# Substitution by substitution: a minibinder against an Actinomycetes nucleotidyltransferase

The target is a nucleotidyltransferase from Actinomycetes, possibly a single domain of it.

Target sequence: MNSQIKTIKQIAKEHKVLGHAMSFGDWVIATNRIWNDERAAYDHFATLYKRTDTDHAVHMTDSEEAFLDEGHATAWAIGMAATYDDDQASR

Starting minibinder: SLTRKDWKVPENLKGHYEEVKNATNEELPFYFPSESVIEYFILLYKLFIKKSEKEAKENPEDKEEAEGYIKMNKDLLKIAQNYLKYVKAQQ

Here is the predicted structure of the unmutated complex.
Amino acid sequence: MNSQIKTIKQIAKEHKVLGHAMSFGDWVIATNRIWNDERAAYDHFATLYKRTDTDHAVHMTDSEEAFLDEGHATAWAIGMAATYDDDQASR
Amino acid sequence: SLTRKDWKVPENLKGHYEEVKNATNEELPFYFPSESVIEYFILLYKLFIKKSEKEAKENPEDKEEAEGYIKMNKDLLKIAQNYLKYVKAQQ
């Protein structure tokens, strides 16, 4: 767990060329894209981090599925964040 | 029923709102980095408004809380819609 802790600046830097890093409450959502020759289009992916403090976040999960655009990848990440929140607060 | 109280406007949405409502135009890209992300959030805020309006009507004991979520998501929706217009105008 702690080996996956990064600064939010590091996350933003790692994703600024092929995607973005964005804040959503206690979560940081990072996106990436990879060109898919078969579709002649980009596949989009998301990585979800949970904030540990103002400047740091720990890696939680990566999408295994490709998405059509950054918005769909972001939607997946928000759904995963809600799942993690539910597991901690309400079972 | 606890399932109605479990509909998931997560605590992250409140944190998200507090940050976005105070964001300057220079800060908005940290929450809305692309058109597709903005469009996803617009859909999300509309869904939460609809769900919260239904909850306020059907469950008097939750009405005040549900009306709070309606206001929050309407504020977010306006911000996101105005920002989408701005982003499109820069094209």
């Amino acid at each position: 767990m702690n080996s996956q802790i990064k600064t939010i600046k590091q996350i933003a830097k790692e994703h600024k060329v092929l995607g973005h890093a964005m804040s959503f409450g206690d979560w940081v959502i990072a996106t990436n894209r990879i060109w898919n020759d078969e579709r002649a289009a980009y596949d989009h992916f998301a990585t979800l981090y949970k904030r540990t403090d103002t400047d740091h976040a720990v890696h939680m999960t990566d999408s295994e599925e490709a998405f059509l655009d950054e918005g769909h990848a972001t939607a997946w990440a928000i759904g995963m964040a809600a799942t993690y929140d539910d597991d901690q607060a309400s079972r | 029923s606890l399932t109605r109280k479990d509909w998931k406007v997560p605590e992250n949405l409140k944190g998200h709102y507090e940050e976005v409502k105070n964001a300057t135009n220079e800060e908005l890209p940290f929450y809305f980095p692309s058109e597709s992300v903005i469009e996803y959030f617009i859909l999300l805020y509309k869904l939460f408004i609809k769900k919260s309006e239904k909850e306020a009507k059907e469950n008097p004991e939750d009405k005040e809380e549900a009306e709070g979520y309606i206001k929050m998501n309407k504020d977010l929706l306006k911000i996101a819609q105005n920002y989408l217009k701005y982003v499109k105008a820069q094209q």

Every structure and binding outcome here comes from prediction, and none has been measured.

## 1. P33T

The binder's Pro33 sits in a loop, resting against the target's His20 and Met22. What does P33T do?

Prediction: The candidate is far inferior to the starting design by the score, and no reliable pose emerges. Proline restricts the backbone, so its ring probably holds this loop in shape against the target's strand.

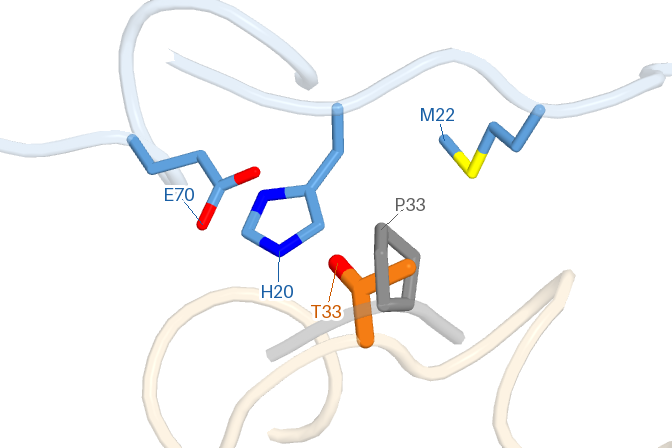
P33T near the target's His20, Met22 and Glu70, with the old side chain gray, the new one orange and target residues blue. The close-ups each come from a single predicted structure, whose polar contacts are dashed; the text goes by what most predictions agree on, which may be fewer bonds.

## 2. V37A

Val37, in the binder's second helix, packs against the target's Met22, Glu70 and Thr74. How does the smaller side chain of V37A fare?

Prediction: The substitution is predicted to be strongly deleterious, leaving the binder's placement uncertain. Alanine likely leaves a gap where valine's branched side chain filled the space between the target's strand and helix.

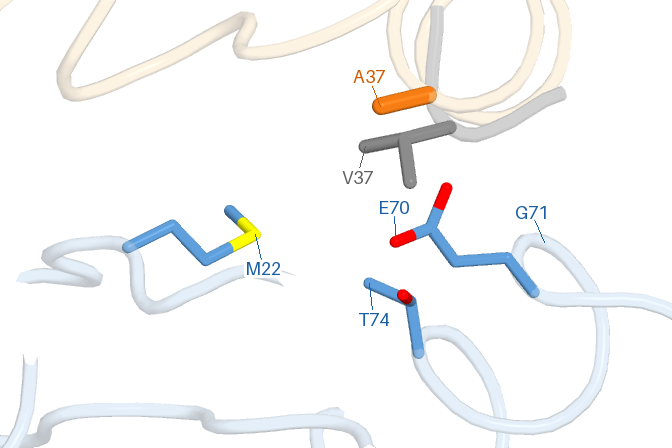
V37A with the target's Met22, Glu70, Gly71 and Thr74.

## 3. K5F, D6E and N82D

The binder's Lys5 and Asp6, in the first helix, and Asn82, in the third, make no consistent target contact. What comes of combining K5F, D6E and N82D?

Prediction: The set is predicted to be neutral and is not kept. Phe5 reaches the target's Gly79, while Glu6 and Asp82 stay out of contact. An added contact need not bring a gain.

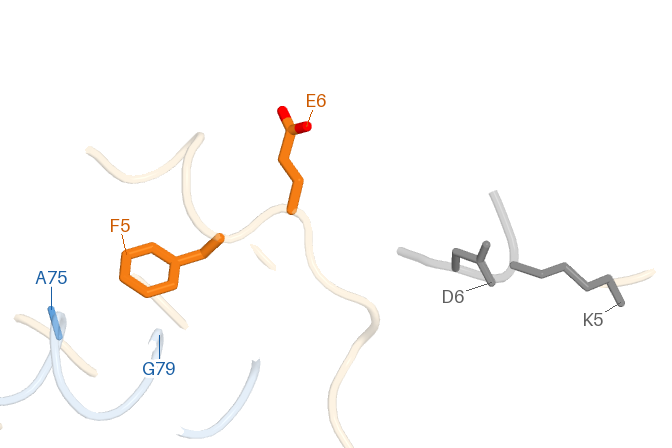
K5F and D6E near the target's Ala75 and Gly79, with the old binder laid onto the new pose.

## 4. V37R

Back at the binder's Val37, against the target's Met22, Glu70 and Thr74, what happens with the long, charged side chain of V37R?

Prediction: By the score it is far inferior, with no dependable pose. Arginine could in principle pair with Glu70, but it is probably too bulky and polar here. Together with the alanine result, this suggests a snug, valine-sized site.

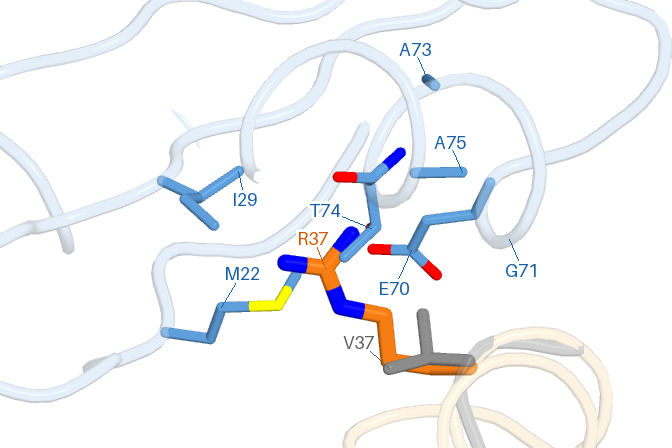
V37R laid onto the earlier design's pose, among the target's Met22, Glu70, Gly71 and Thr74.

## 5. Y31N

The binder's loop residue Tyr31 lies against the target's Ser23. What is the effect of Y31N?

Prediction: This is predicted to be highly deleterious, and the complex has no trustworthy arrangement. The aromatic ring may both cover the target's strand and support the binder's loop, jobs a small amide would do poorly.

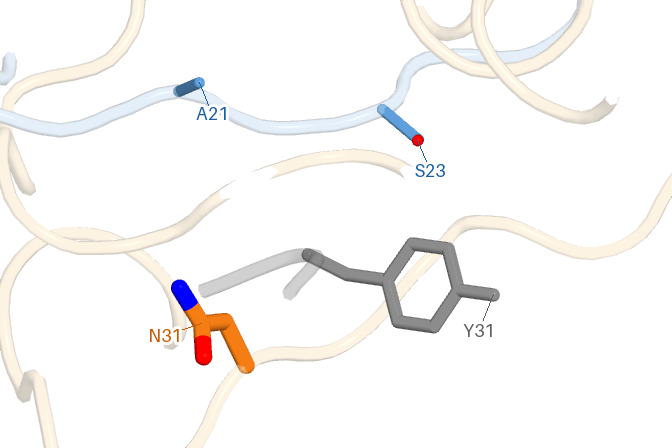
Y31N laid onto the earlier design's pose, beside the target's Ala21 and Ser23.

## 6. D6N

Asp6, in the binder's first helix, has no steady partner on the target. Does removing its charge with D6N matter?

Prediction: The score is about level, so the starting design stays. Asn6 also makes no steady contact, which fits a position outside the interface.

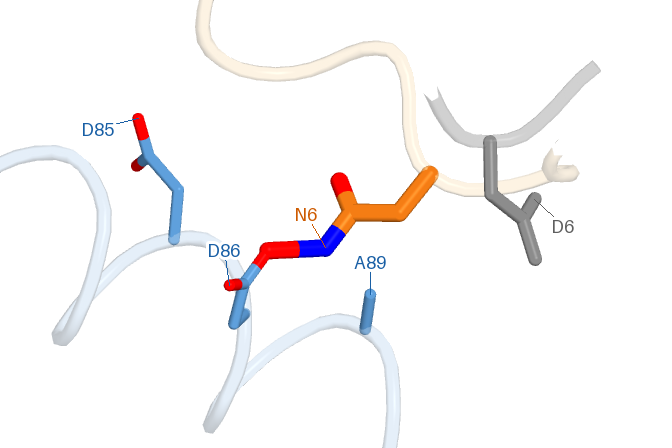
D6N near the target's Asp85, Asp86 and Ala89, with the old binder laid onto the new pose.

## 7. E19Q

Glu19, in the binder's first helix, forms a salt bridge with the target's Arg51. What follows when E19Q swaps its carboxylate for an amide?

Prediction: The candidate is far superior by the score and becomes the best design so far. Gln19 packs against the target's Gly25 and hydrogen-bonds to its backbone. Unlike a carboxylate, an amide can donate a hydrogen bond, and this close fit may be worth more than the salt bridge it replaces.

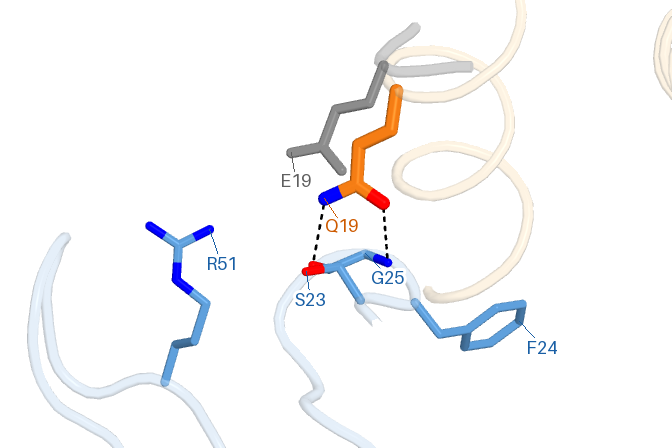
E19Q with the target's Ser23, Phe24, Gly25 and Arg51.

## 8. L13I

With Gln19 in place, the binder's first-helix Leu13 only grazes the target's Phe24. How does its isomer do in L13I?

Prediction: The substitution is predicted to be neutral and is not adopted. Ile13 packs against Phe24, and the binder's Asn12 settles against the target's Trp27. Either hydrophobic shape seems adequate at position 13.

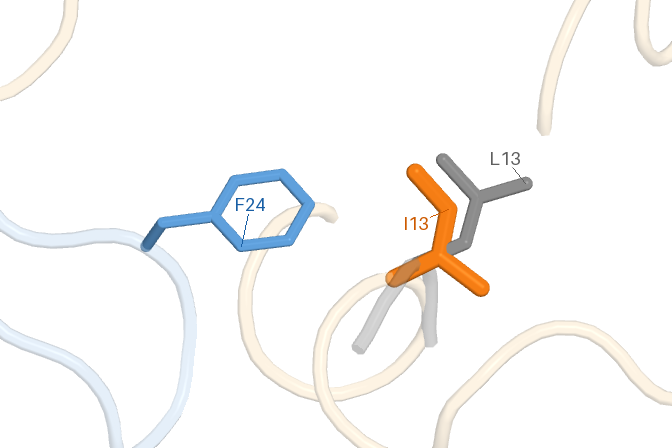
L13I beside the target's Phe24.

## 9. H16T

One helical turn along, the binder's His16 also leans on the target's Phe24. What does H16T bring?

Prediction: It is far inferior to the best design so far by the score, and no convincing pose is found. Short, branched threonine probably cannot reproduce the way histidine's flat ring meets the phenylalanine.

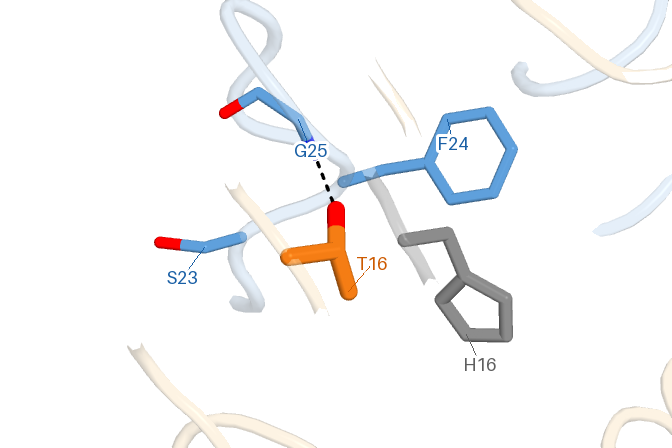
H16T with the target's Ser23, Phe24 and Gly25.

## 10. Q19R

The binder's Gln19 packs against the target's Gly25 and hydrogen-bonds to its backbone. How does a positive charge fare here, with Q19R?

Prediction: The change is predicted to be strongly deleterious, with no reliable pose, so Gln19 stays. Arginine can donate hydrogen bonds too, but it may be too long for this spot or be repelled by the target's nearby Arg51.

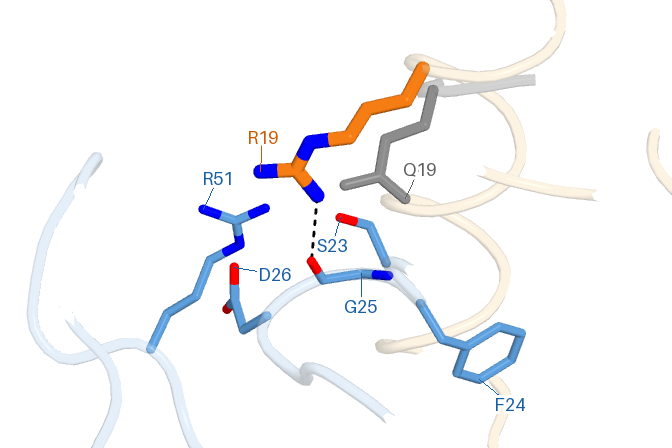
Q19R with the target's Phe24, Gly25, Asp26 and Arg51.

## 11. N12L

Asn12, in the binder's first helix, now only brushes the target's Phe24, Gly25, Trp27 and Asp85. What happens when N12L makes it nonpolar?

Prediction: N12L is predicted to be beneficial, and it joins Gln19 in the best design so far. Leu12 packs against the target's Phe24, Ala81 and Ala82, and the binder's Phe41 gains contact with the target's Met22. Leucine likely suits this greasy patch better than an amide, which needs hydrogen-bond partners when buried.

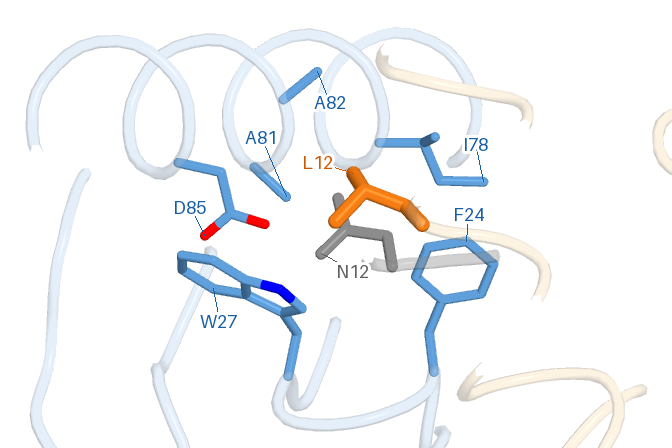
N12L among the target's Phe24, Trp27, Ala81, Ala82 and Asp85.

## 12. V9I, L13I and F41A

In the binder's first helix, Val9 touches the target's Ile78 and Leu13 its Phe24. Phe41, in the second helix, spans the target's Met22, Phe24 and Ile78. What do V9I, L13I and F41A do together?

Prediction: The trio is far inferior by the score. Ile9 still meets Ile78, but Ile13 hardly reaches Phe24 and Ala41 has no steady contact. The binder's Leu12 also loses Phe24, and its Val37 loses Met22. Removing the Phe41 ring is the likeliest cause, though this candidate does not isolate it.

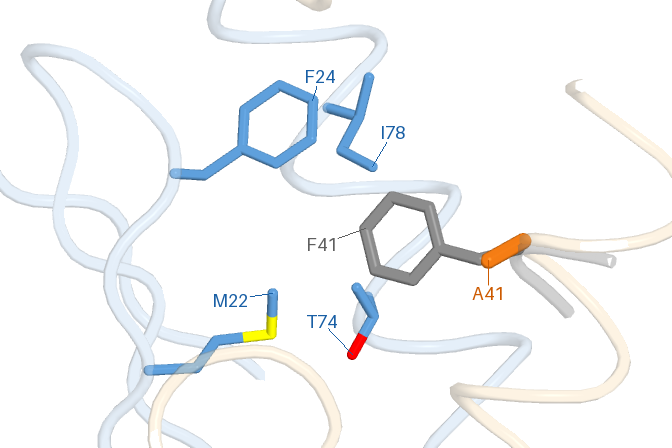
F41A with the target's Met22, Phe24, Thr74 and Ile78.

## 13. L43P

Leu43 sits in the binder's second helix without steady target contact. What is the result of L43P?

Prediction: This one is predicted to be deleterious. Pro43 stays off the target too, yet the binder's Ser36 and Val37 lose their packing against the target's Asp69 and Met22, respectively. Proline lacks the backbone NH a helix relies on, so it probably distorts the helix carrying those residues.

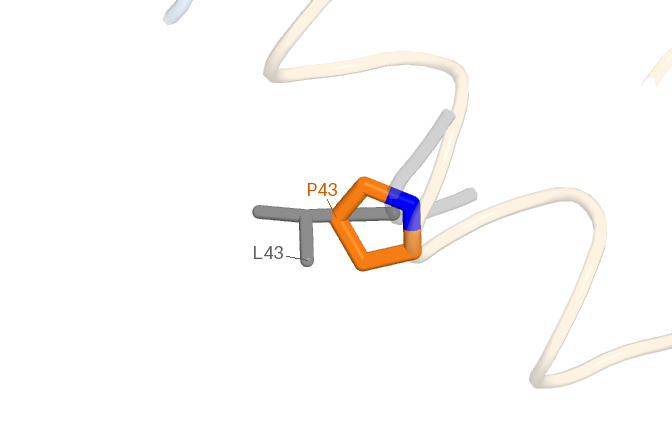
L43P, with no target residue close enough to be drawn.

## 14. G15T

Gly15, in the binder's first helix, makes only glancing contact with the target's Gly25. What does adding a side chain with G15T change?

Prediction: The score is essentially unchanged, and Gly15 stays. Thr15 packs against Gly25, while the target's Asp85 gains a salt bridge with the binder's Lys8 and packing with its Leu12. The contacts do not explain why no gain follows.

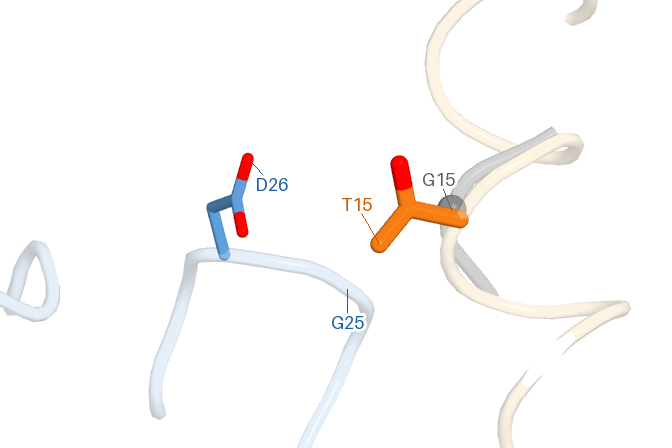
G15T beside the target's Gly25 and Asp26.

## 15. V9T, F30Y and P33Q

The binder's Val9 packs against the target's Ile78. In the binder's loop, Phe30 pairs backbone to backbone with the target's Ser23, while Pro33 rests on His20 and Met22 and makes a backbone hydrogen bond to His20. How do V9T, F30Y and P33Q fare together?

Prediction: The combination is predicted to be strongly deleterious, and the pose shifts. Thr9 leaves Ile78 and merely skims the target's Asp85 and Asp86. Tyr30 keeps the backbone pairing, and Gln33 keeps the packing but not the hydrogen bond. The binder's Val37 loses Met22, and its Tyr40 loses the target's Gly71. Given P33T, proline's removal is a suspect, but the other substitutions may contribute.

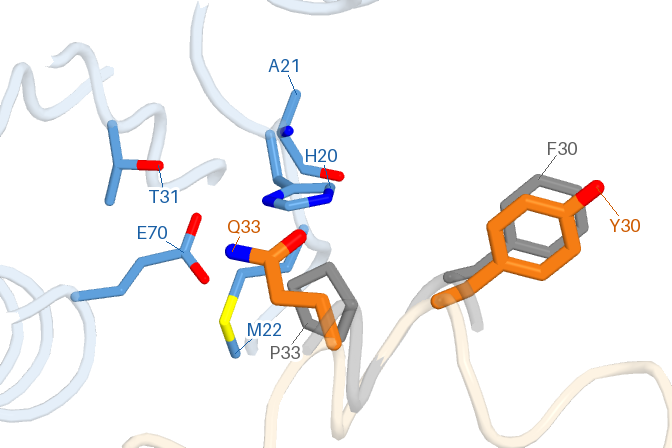
P33Q and F30Y with the target's His20, Ala21, Met22 and Glu70.

## 16. F41M

The binder's Phe41 packs against the target's Met22, Phe24 and Ile78. What happens with F41M alone, which is hydrophobic but flexible?

Prediction: The candidate is far inferior by the score. Met41 retains Phe24 and Ile78 but misses Met22, and the binder's Tyr40 slips off Ile78. Hydrophobicity alone seems insufficient, and the site probably needs a broad, rigid ring.

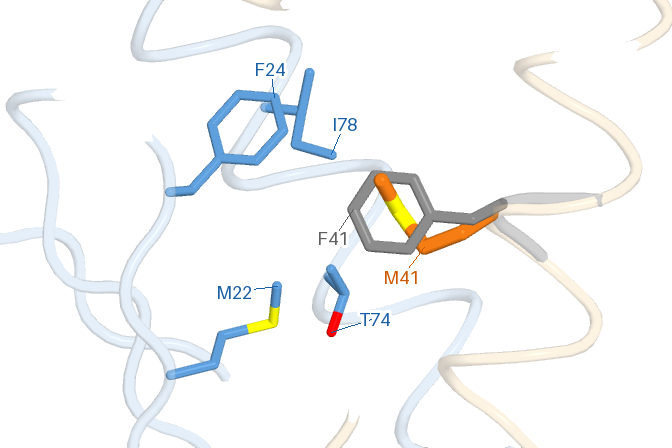
F41M with the target's Met22, Phe24, Thr74 and Ile78.

## 17. Y40L

Next door in the binder's second helix, Tyr40 lies along the target's Gly71, Ala75 and Ile78. How does Y40L compare?

Prediction: It is predicted to be neutral and is not carried forward. Leu40 packs against the target's Gly71, Thr74 and Ala75, and the binder's Leu12 picks up the target's Asp85. This position apparently does not need an aromatic ring.

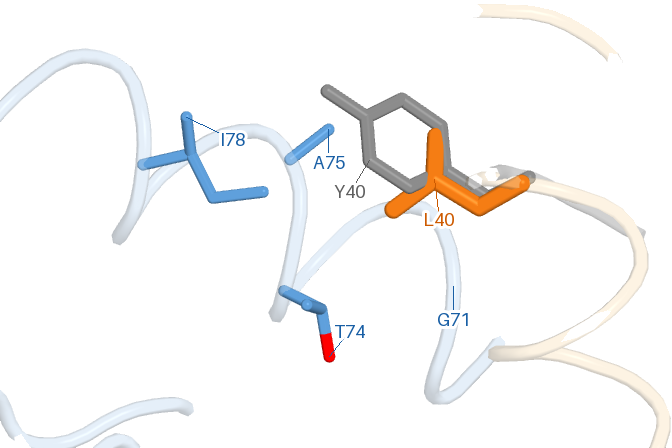
Y40L along the target's Gly71, Thr74, Ala75 and Ile78.

## 18. P10Q, E11D and Y40A

Pro10 and Glu11, in the binder's first helix, lack steady target contacts, while Tyr40 covers the target's Gly71, Ala75 and Ile78. What comes of P10Q, E11D and Y40A together?

Prediction: The candidate is superior by the score, and all three substitutions enter the best design so far. Gln10 and Asp11 stay off the target, and Ala40 touches only Gly71. The binder's Lys5 now packs against the target's Gly79 and Ala82, and its Lys8 against Asp85, while Ser36 loses the target's Asp69 and Phe41 its Met22. A smaller residue at 40 or a more flexible backbone at 10 may let the first helix settle closer, but no single substitution can be credited.

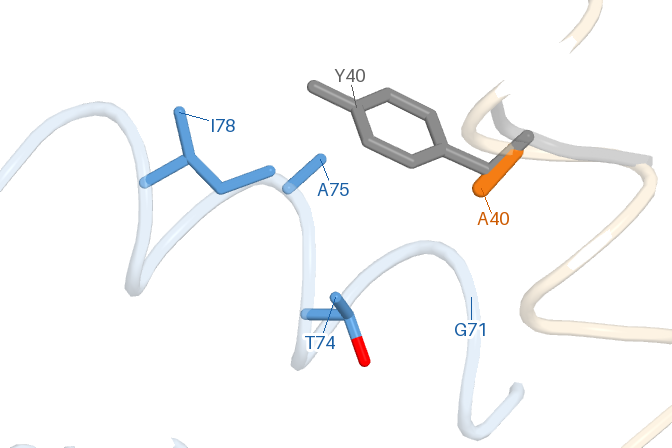
Y40A along the target's Gly71, Thr74, Ala75 and Ile78.

## 19. A40E

The binder's Ala40 touches just the target's Gly71. What does a negative charge do there, with A40E?

Prediction: The substitution is predicted to be neutral, so Ala40 stays. Glu40 packs against the target's Gly71 and Ala75 but comes close to the like-charged Asp69. Added packing and repulsion may roughly cancel.

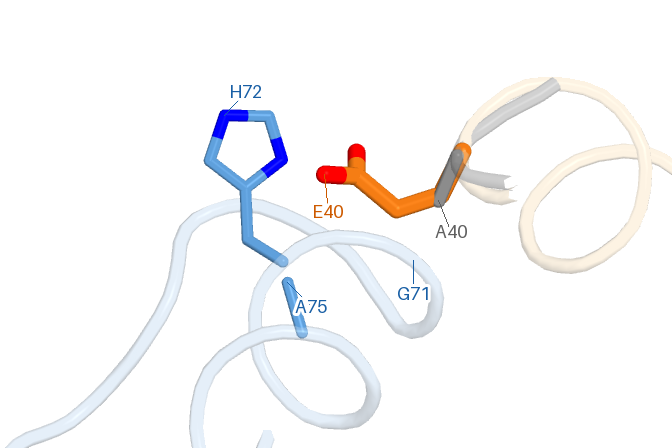
A40E near the target's Gly71, His72 and Ala75.

## The final design

Candidate 18 is the best overall, carrying P10Q, E11D, N12L, E19Q and Y40A. It is far superior to the starting design by the score, and its interface is predicted with confidence.

Final sequence: SLTRKDWKVQDLLKGHYEQVKNATNEELPFYFPSESVIEAFILLYKLFIKKSEKEAKENPEDKEEAEGYIKMNKDLLKIAQNYLKYVKAQQ

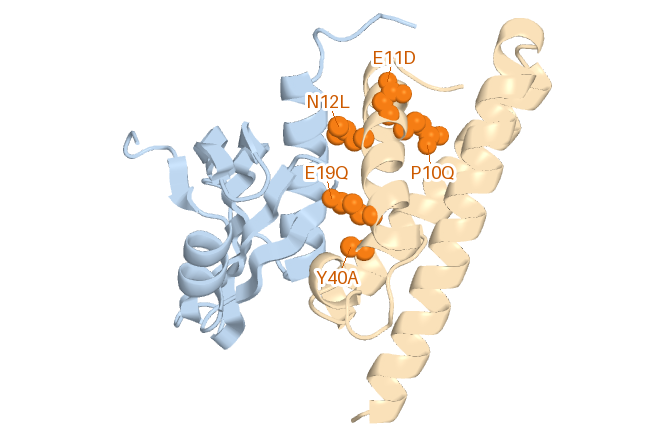
The whole final complex, with the target pale blue, the binder pale orange and the side chains that differ from the start as orange spheres.

## What this target wants from a binder

The predictions favor hydrophobic cover for the target's Met22, Phe24 and the helix face around Ile78. On the binder, that means an aromatic ring at 41, a compact branched valine at 37, and leucine at 12 against the target's Phe24, Ala81 and Ala82. His16 is favored over threonine beside Phe24, while position 13 accepts leucine or isoleucine.

Along the target's strand, they favor keeping the binder's loop intact, with Tyr31, Pro33 and the backbone pairing of residue 30 with the target's Ser23. At binder position 19, neutral glutamine bonded to the target's Gly25 backbone does better than either charged residue tried. The binder's Ser34 and Ser36 hydrogen-bond to the target's Glu70 and Gly71 backbone, respectively, though neither was varied.

Binder positions 6, 15 and 40 appear tolerant. The predictions argue against shrinking or greatly enlarging Val37, replacing the rings at 16, 31, 33 or 41, putting arginine at 19, and placing proline within the second helix, even away from the target.